The surface this antibody Fv covers on RelE, a bacterial addiction module toxin, is mostly strands and the loops between them, with a mix of aromatic, aliphatic and charged side chains. Everything I say about structures and binding outcomes comes from computational prediction, with nothing measured.

Target sequence: MYMAWRIEYSAEAFATLRRIPANLARTIRGKVERLAADPYAPNNNVRALKGRSGYRLRVGNWRVLYELRGDALLVHVMAVAPRGGAYD

Starting Fv: VH: QVQLVQSGAEVKKPGSSVKVSCKASGGNFRNYLVHWVRQAPGQGLEYLGYIDIYFGQTNYNEKFKGRVTITADKSTSTAYMELSSLRSEDTAVYYCARYVATPSGTVTLYWGQGTMVTVSS VL: DVVMTQSPLSLPVTLGQPASISCRSSQSLVSSDGINYLYWFQQRPGQSPRRLIYKASNRDSGVPDRFSGSGSGTDFTLKISRVEAEDVGVYYCMQNIQTLWTFGQGTKLEIK

Predicted structure:
Amino acid sequence: MYMAWRIEYSAEAFATLRRIPANLARTIRGKVERLAADPYAPNNNVRALKGRSGYRLRVGNWRVLYELRGDALLVHVMAVAPRGGAYD
Amino acid sequence: QVQLVQSGAEVKKPGSSVKVSCKASGGNFRNYLVHWVRQAPGQGLEYLGYIDIYFGQTNYNEKFKGRVTITADKSTSTAYMELSSLRSEDTAVYYCARYVATPSGTVTLYWGQGTMVTVSS
Amino acid sequence: DVVMTQSPLSLPVTLGQPASISCRSSQSLVSSDGINYLYWFQQRPGQSPRRLIYKASNRDSGVPDRFSGSGSGTDFTLKISRVEAEDVGVYYCMQNIQTLWTFGQGTKLEIK
């Protein structure tokens, strides 16, 4: 069993998680924690972004944008945004 | 034992294309990016780009954008780098490299043996 | 686009003497977690590159303790406390704060 990856939230992502309802933020953080256990495990909610580096994790009507740093075993969460936003 | 094995040396004419392969074996590589680096004779290391072999996402050094294409076959753990419109300046050893993590979280960077590509008339 | 600048580019050293190589980046290499994404590589004549130092100051497996890395932000140093004949080669710094790597120009270490 491989060690879980570390998680880092950008200032933007962290600010969004503080502004949204606490139960939603907890749900999003929990899904990111499960992703970090093995970011390459099969996951129908994960897709690579088109035209840029990084990935998108779907959490209900929300999207978590992240990058994978394999050299550091790090999931870097760049943004948390609702569906249909600039990051969709 | 972890190994990255590259395809053999190539001699190409200007204006043609070359496709170098990099096959991973002896470990679980499906969770990591495959990086491509080249080195012209007597010159330094030059980064070309990467592919995420599970998701197919690529990203390229702007210098080579439009001439380089990196692809992968997930079922065989093989990545490919294709360089088109070859010039004599593209003569170089081409390397693939890949991070591999142990269960304890130690991360090692493995390199292929290199592929010499010679572009001459 | 992060630019990596090494100095010196050529470093003749007497056996047993110390050596020091500088690397500067055009942007900070420290992330919000306090980690510097700066790496040092050694390439001996005729060989593939080998990572020596990861995350600015950590020696890779099998790297002798005479090699040490230091620095933070934009200024980094690789030191060899006592140069040995096997240390001949070219040394590169590399950044991975961004997903695309950038290498310094290389420093050729030679024995006088």
């Amino acid at each position: 069993m491989y060690m879980a990856w570390r998680i880092e939230y950008s200032a933007e992502a962290f600010a969004t998680l503080r502004r949204i309802p606490a139960n939603l933020a907890r749900t999003i953080r929990g899904k990111v924690e499960r992703l970090a256990a093995d970011p390459y495990a099969p996951n129908n909610n994960v897709r690579a972004l088109k035209g840029r580096s990084g990935y998108r994790l779907r959490v209900g009507n929300w999207r978590v944008l992240y990058e994978l740093r394999g050299d550091a075993l790090l999931v870097h969460v760049m943004a948390v945004a609702p569906r249909g936003g600039a990051y969709d | 034992q972890v190994q990255l094995v590259q395809s053999g040396a190539e001699v190409k004419k200007p204006g043609s294309s070359v496709k170098v392969s990099c096959k991973a074996s002896g470990g679980n590589f499906r969770n990591y990016l495959v990086h491509w680096v080249r080195q012209a004779p007597g010159q330094g290391l030059e980064y070309l780009g990467y592919i995420d072999i599970y998701f197919g996402q690529t990203n390229y050094n702007e210098k080579f954008k439009g001439r380089v294409t990196i692809t992968a076959d997930k079922s065989t753990s093989t990545a490919y780098m294709e360089l088109s419109s070859l010039r004599s300046e593209d003569t170089a050893v081409y390397y693939c490299a890949r991070y591999v993590a142990t269960p304890s979280g130690t991360v090692t960077l493995y390199w292929g043996q290199g592929t010499m590509v010679t572009v001459s008339s | 686009d992060v630019v990596m600048t090494q100095s010196p580019l050529s470093l003749p050293v007497t056996l047993g003497q110390p050596a020091s190589i500088s690397c500067r980046s055009s942007q900070s290499l420290v992330s919000s977690d306090g980690i510097n994404y700066l790496y040092w590589f050694q390439q001996r004549p005729g060989q593939s590159p080998r990572r020596l130092i990861y995350k600015a100051s950590n020696r890779d497996s099998g790297v002798p303790d005479r090699f040490s890395g230091s620095g933070s932000g934009t200024d980094f140093t690789l030191k060899i406390s006592r140069v040995e004949a096997e240390d001949v080669g070219v040394y590169y710094c590399m950044q991975n704060i961004q997903t695309l790597w950038t290498f310094g120009q290389g420093t050729k270490l030679e024995i006088k």

Numbering runs sequentially along each chain and follows no antibody scheme. Each design is built on, and compared with, the best one so far, which I call the template.

The first design puts serine in place of heavy-chain Pro103 and tyrosine in place of light-chain Ile97. The proline rests on target Tyr2 and pairs backbones with Met3, while the isoleucine's backbone hydrogen-bonds to target Arg69. In this variant, the binder's predicted hold on the target is weaker, so the template stays. No reliable pose emerges to explain why.

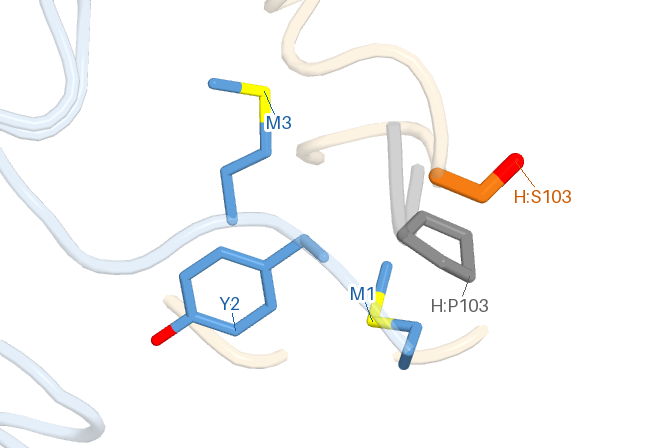
Serine in place of heavy-chain Pro103, with the old side chain gray, the new one orange, and target Met1, Tyr2 and Met3 blue. These views use one predicted model apiece and draw its polar contacts as dashes; a bond that most other predictions lack is treated as absent in the text.

Next come histidine in place of light-chain Ser32, which hydrogen-bonds to target Glu8, and tyrosine in place of light-chain Asn96, whose backbone bonds to target Arg69. Note that this pair is expected to strengthen the complex greatly, and it becomes the template.

The tyrosine keeps the backbone bond, lies against target Arg69 and Asp71, and hydrogen-bonds to the Gly70 backbone. The histidine only grazes target Tyr9 and Ser10. Light-chain Tyr37 also gains contacts with target Glu8 and Leu74, as does light-chain Tyr39 with target Asp71. Fuller coverage of the Asp71 loop is a plausible cause, though neither mutation is tested alone.

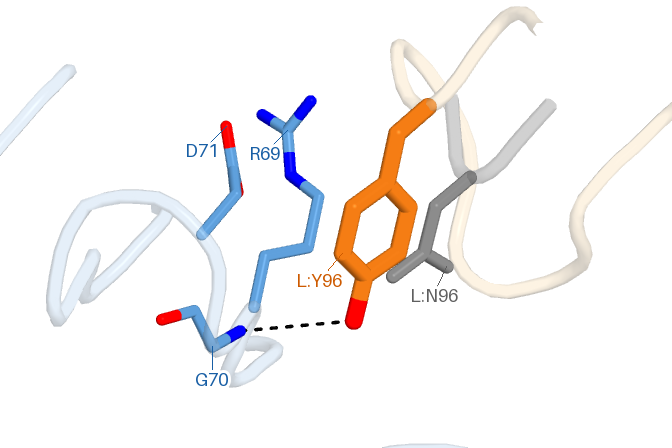
Tyrosine in place of light-chain Asn96, beside target Arg69, Gly70 and Asp71.

Now take phenylalanine in place of heavy-chain Asn31, which bonds to the backbone of target Gly70 and touches Leu73. Going by the prediction, this variant probably binds far worse, and it is dropped. The ring meets target Trp5, Arg69 and Gly70, but the hydrogen bond goes, as do light-chain Tyr37's new contacts. The extra bulk may shift the whole Fv.

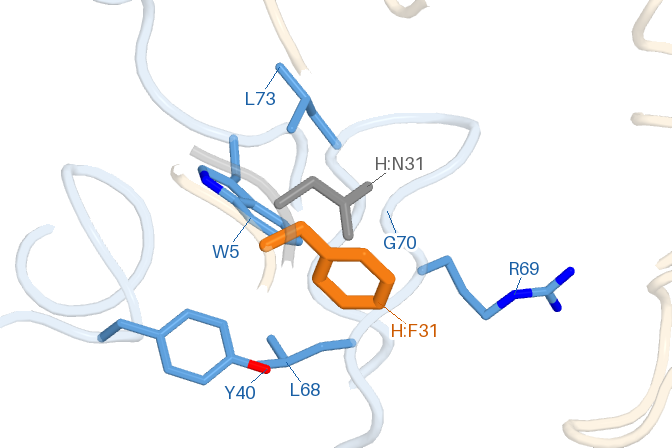
Phenylalanine in place of heavy-chain Asn31, near target Trp5, Arg69, Gly70 and Leu73.

Another design has aspartate in place of heavy-chain Leu33, which leans on target Arg69. If this mutation is made, the binder is predicted to bind far worse, so leucine stays. The pose is too uncertain to read, but burying a carboxylate may cost more than a nearby arginine repays.

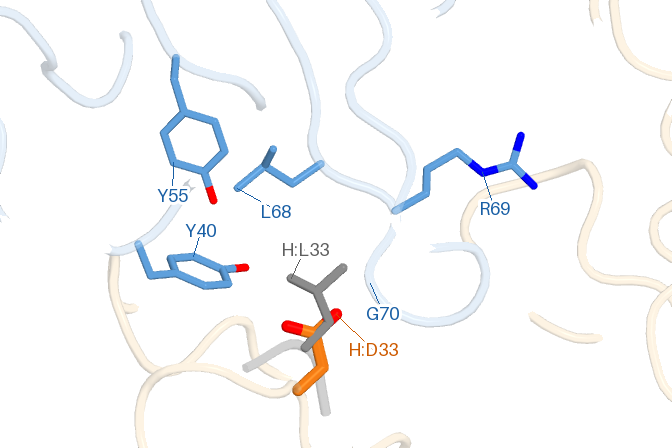
Aspartate in place of heavy-chain Leu33, with target Tyr40, Leu68 and Arg69.

The next design combines serine in place of heavy-chain Asn31, alanine in place of heavy-chain Thr58 and tyrosine in place of light-chain Asp33. The asparagine contacts target Gly70 and Leu73, the threonine has no lasting contact, and the aspartate sits against target Glu8, which is also negative. In this variant, the modelled hold is stronger, and all three mutations join the template.

The tyrosine covers target Glu8 and Tyr9 and bonds to the Tyr9 backbone. The serine only brushes the target, and the alanine stays clear. Trading charge repulsion for packing likely helps, though the smaller serine may contribute too.

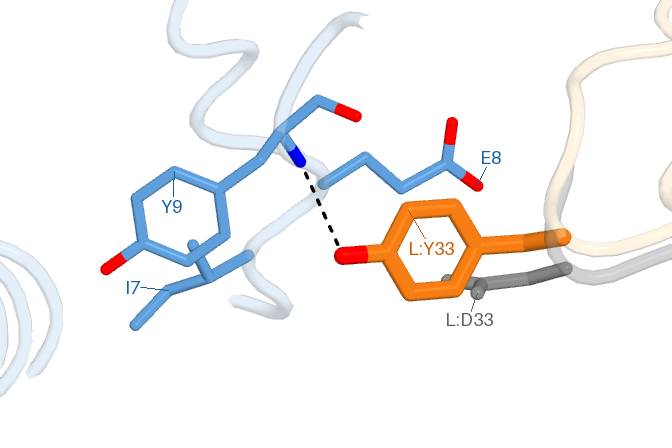
Tyrosine in place of light-chain Asp33, alongside target Ile7, Glu8 and Tyr9.

Consider phenylalanine in place of heavy-chain Arg30, histidine in place of light-chain Ser31 and methionine in place of light-chain Thr99. The arginine lies on target Tyr2 and Leu73 and bonds to the Met3 backbone, the serine skims target Glu8, and the threonine touches target Glu67. This trio is expected to weaken the complex severely and is set aside. Without a dependable pose, I can't assign the loss to any one mutation.

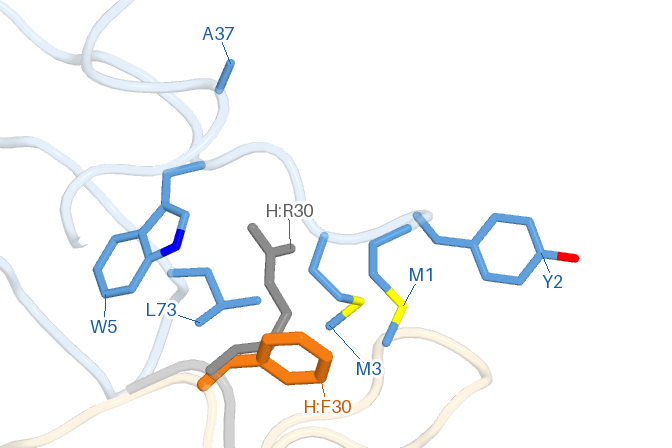
Phenylalanine in place of heavy-chain Arg30, near target Tyr2, Met3 and Leu73.

Then there is phenylalanine in place of heavy-chain Leu33, with valine in place of light-chain Tyr33. The leucine touches target Arg69, and the tyrosine target Glu8 and Tyr9. As modelled, this variant probably binds much worse, so neither is kept. The phenylalanine meets target Leu68 instead, and the valine retains Glu8 but loses Tyr9. Either a poorly fitting ring or the lost tyrosine contacts could be responsible.

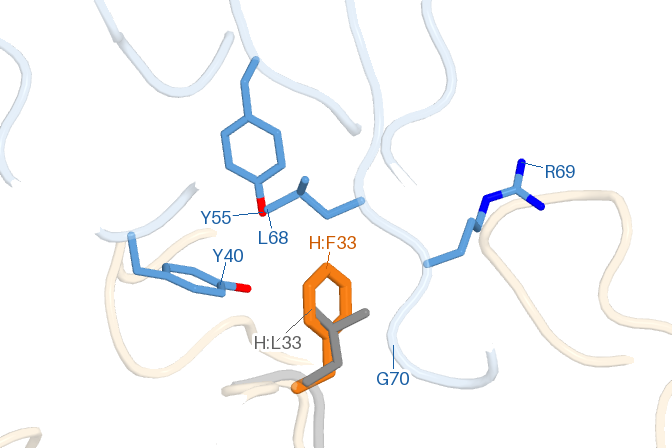
Phenylalanine in place of heavy-chain Leu33, with target Leu68, Arg69 and Gly70.

Next is alanine in place of light-chain Tyr39, which both presses against and hydrogen-bonds to target Asp71. With this mutation, predicted binding is far worse, and the tyrosine stays. Alanine makes no lasting contact, and heavy-chain Val107 also loses target Asp71. This single change suggests that the aspartate needs a partner long enough to reach it.

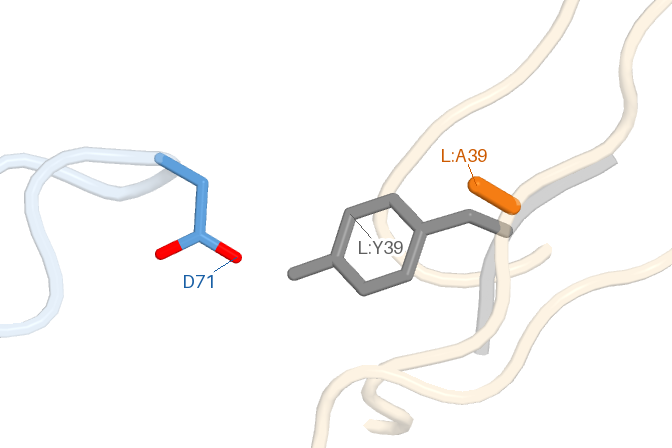
Alanine in place of light-chain Tyr39, opposite target Asp71.

Another design places lysine in place of heavy-chain Tyr32, which rests on target Tyr40. In the lysine variant, the computed hold is stronger, making it the template. Lysine still touches Tyr40, while heavy-chain Asp52 settles against target Tyr55 and heavy-chain Phe55 against target Ala48. Heavy-chain Leu33 loses target Arg69. No new salt bridge appears, so the benefit may come from a small repositioning of the neighbouring loop.

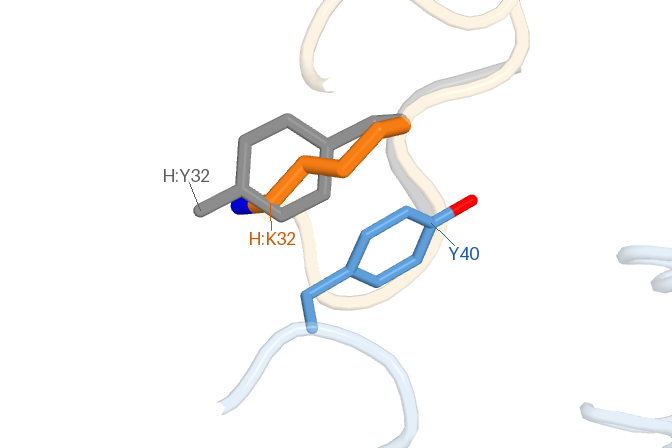
Lysine in place of heavy-chain Tyr32, next to target Tyr40.

Three heavy-chain mutations follow: asparagine in place of Tyr54, glycine in place of Gln57 and phenylalanine in place of Tyr99. The first tyrosine touches target Tyr40, and the second target Gly70 and Asp71. The glutamine lies on target Ala48 and Ser53 and bonds to the backbones of Leu49, Arg52 and Gly54. Note that the set is expected to weaken the complex, so the template stands. Asparagine and phenylalanine keep their partners, but glycine makes no stable contact. Reduced packing and a floppier loop are both possible causes.

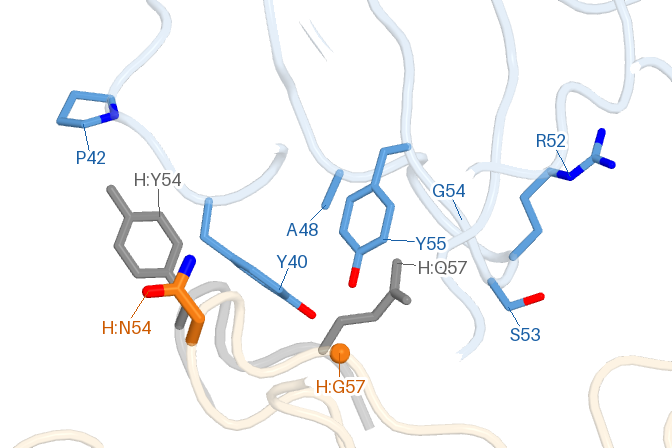
Glycine in place of heavy-chain Gln57 and asparagine in place of heavy-chain Tyr54, with target Tyr40, Ala48 and Ser53.

Now try valine in place of heavy-chain Asn28, isoleucine in place of heavy-chain Phe55 and asparagine in place of light-chain Tyr96. On the target, the old residues respectively touch Tyr2, the patch of Tyr40, Val46, Ala48 and Tyr55, and Arg69 through Asp71. The prediction is that this variant probably binds far worse, and it is discarded. Valine keeps target Tyr2, but isoleucine loses Tyr40 and Val46, and asparagine retains only its backbone bond. Losing two well-packed rings likely matters, though their shares can't be separated.

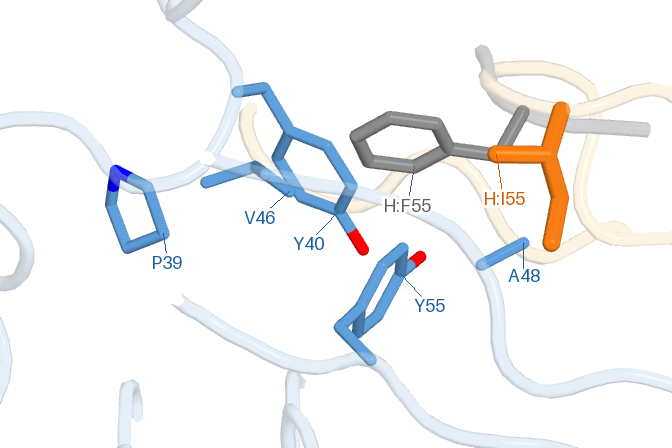
Isoleucine in place of heavy-chain Phe55, near target Tyr40, Val46, Ala48 and Tyr55.

The next pairing is valine in place of heavy-chain Gln57 and threonine in place of light-chain His32. The glutamine makes the backbone bonds described above, and the histidine now bonds to the target Tyr9 backbone and touches Ser10. If both are made, the binder is predicted to bind about equally well, and the template is unchanged. Valine touches only target Ala48, while threonine keeps the Tyr9 bond and meets target Ala11. The glutamine's bonds seem dispensable, unless threonine is compensating.

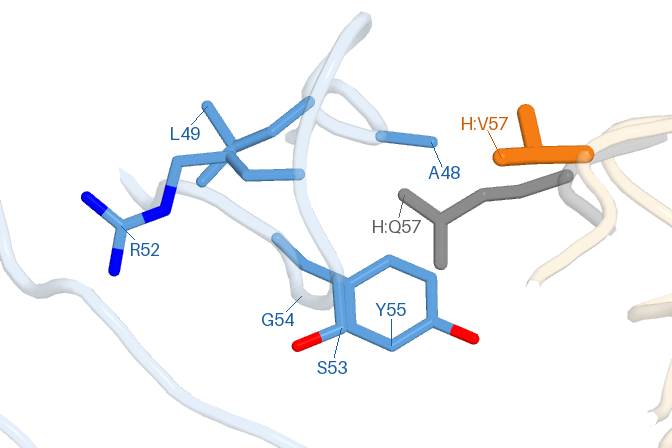
Valine in place of heavy-chain Gln57, with target Ala48, Leu49, Arg52 and Gly54.

Take glutamine in place of heavy-chain Asn28 and glutamate in place of heavy-chain Arg30. Both old residues touch target Tyr2, and the arginine also reaches Leu73 and bonds to the Met3 and Ala37 backbones. In this variant, the predicted hold is much weaker, so neither is carried forward. Their packing survives, but the backbone bonds vanish, presumably because glutamate cannot donate hydrogen bonds to carbonyls as arginine can.

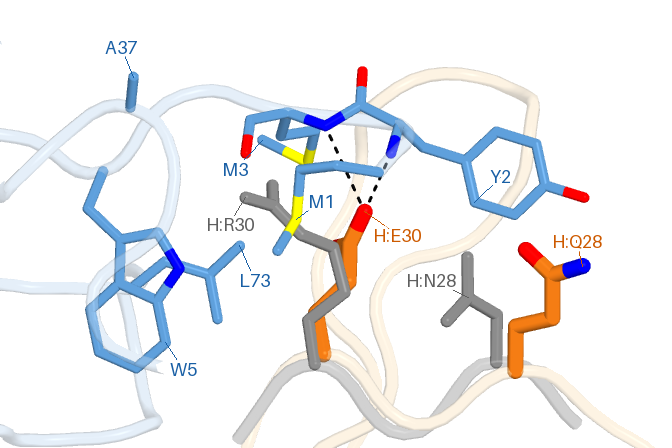
Glutamate in place of heavy-chain Arg30 and glutamine in place of heavy-chain Asn28, near target Tyr2, Met3 and Ala37.

Another design has lysine in place of heavy-chain Ser31, phenylalanine in place of heavy-chain Gly105 and phenylalanine in place of light-chain Tyr39. The serine grazes target Trp5, Gly70 and Leu73, the glycine brushes target Met3, and the tyrosine bonds to target Asp71. These mutations are expected to weaken the complex greatly and are left out. No trustworthy pose results, so crowding and the missing hydroxyl are only guesses.

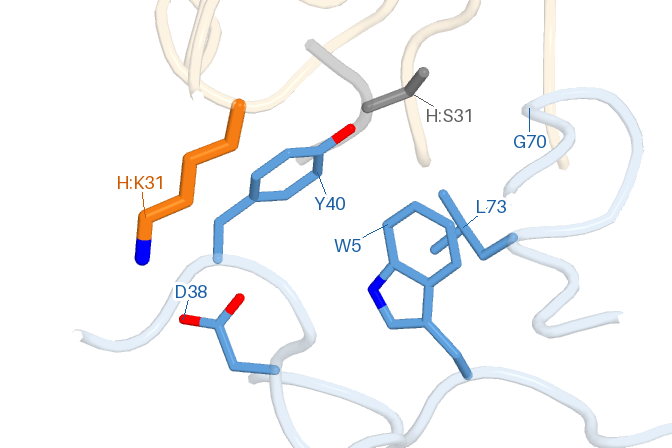
Lysine in place of heavy-chain Ser31, laid onto the template's pose near target Trp5, Gly70 and Leu73.

Then comes asparagine in place of light-chain Ile35, which hardly reaches target Arg6 and Glu8. As computed, this variant probably binds about equally, and isoleucine stays. Asparagine hydrogen-bonds to Glu8, but light-chain His32 loses its bond to target Tyr9, so the two changes may cancel.

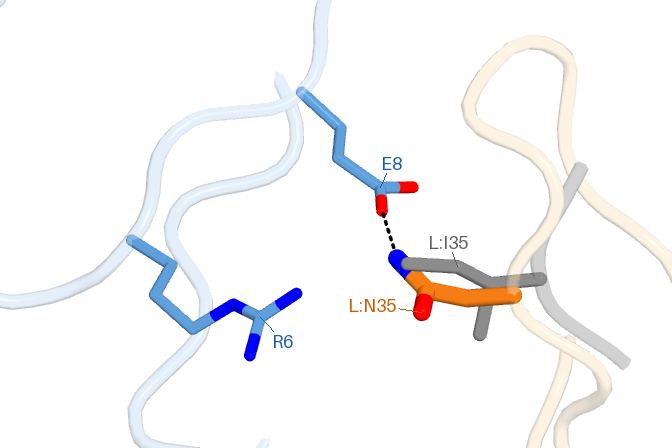
Asparagine in place of light-chain Ile35, beside target Arg6 and Glu8.

Consider tyrosine in place of heavy-chain Lys32, which touches target Tyr40, with phenylalanine in place of light-chain Tyr96, which spans target Arg69 through Asp71. If these are made, modelled binding is far worse, so the template stands. Both keep their packing partners, but phenylalanine cannot bond to target Gly70. The drop exceeds the earlier gain from lysine, hinting that the hydroxyl matters too.

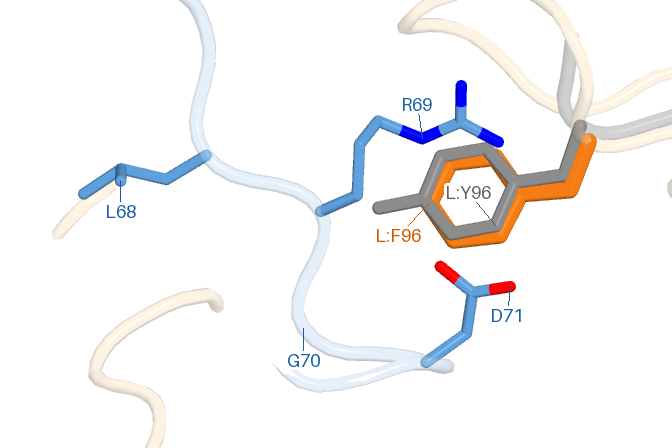
Phenylalanine in place of light-chain Tyr96, with target Arg69, Gly70 and Asp71.

Back on the heavy chain, take asparagine in place of Ser31, asparagine in place of Tyr54 and glycine in place of Gln57. The old residues respectively skim target Trp5, Gly70 and Leu73, rest on target Tyr40, and engage the target stretch from Ala48 to Gly54. In this variant, the predicted hold is far weaker, and it is not kept.

Heavy-chain Asn31 bonds to the backbones of target Arg69 and Gly70, heavy-chain Asn54 keeps target Tyr40, and glycine again loses contact. The earlier design sharing the latter two mutations suffers less, which suggests that serine suits position 31 despite asparagine's added bonds. That design also has heavy-chain Phe99, so the comparison is imperfect.

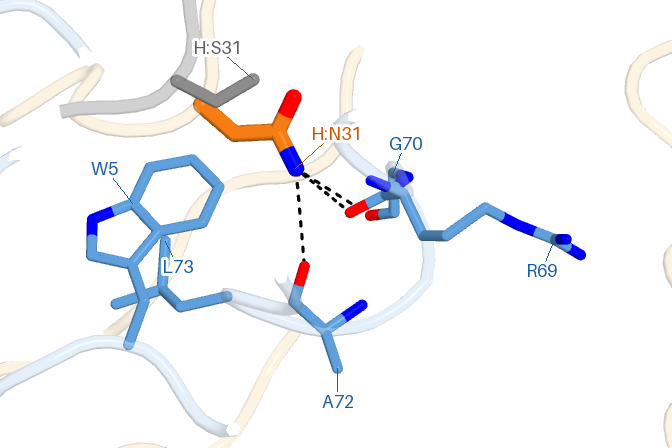
Asparagine in place of heavy-chain Ser31, near target Trp5, Arg69 and Gly70.

The best design overall carries heavy-chain Ser31, Lys32 and Ala58 with light-chain His32, Tyr33 and Tyr96. It is predicted to bind far better than the start, with a confidently modelled interface.

Its sequence: VH: QVQLVQSGAEVKKPGSSVKVSCKASGGNFRSKLVHWVRQAPGQGLEYLGYIDIYFGQANYNEKFKGRVTITADKSTSTAYMELSSLRSEDTAVYYCARYVATPSGTVTLYWGQGTMVTVSS VL: DVVMTQSPLSLPVTLGQPASISCRSSQSLVSHYGINYLYWFQQRPGQSPRRLIYKASNRDSGVPDRFSGSGSGTDFTLKISRVEAEDVGVYYCMQYIQTLWTFGQGTKLEIK

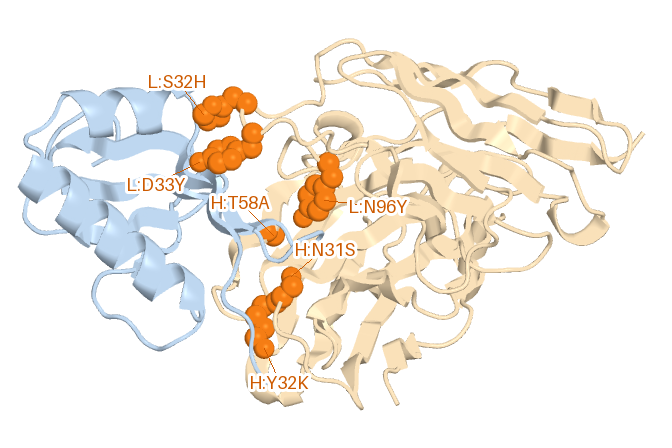
The whole complex, with the target pale blue, the binder pale orange and side chains that differ from the start as orange spheres.

So what does this target want? The predictions favor tyrosines around its Arg69 to Asp71 stretch, where light-chain Tyr39 and Tyr96 each supply both packing and a hydrogen bond. Beside target Glu8, they lean toward tyrosine at light-chain 33 over an acid or valine. On the heavy chain, they favor Arg30 for reaching the target backbone, and Lys32 and Phe55 around target Tyr40, where heavy-chain Asp52 also hydrogen-bonds. Of these, only light-chain Tyr39 and heavy-chain Lys32 are supported by single mutations.

They also favor keeping heavy-chain 31 small and heavy-chain 33 a leucine, avoiding a bulky ring at either and an acid at heavy-chain 30 or 33. Light-chain 35 and heavy-chain 57 look more tolerant, although both designs with glycine at 57 fare poorly. An added hydrogen bond does not by itself improve predicted binding, so check what the rest of the interface gives up to make it.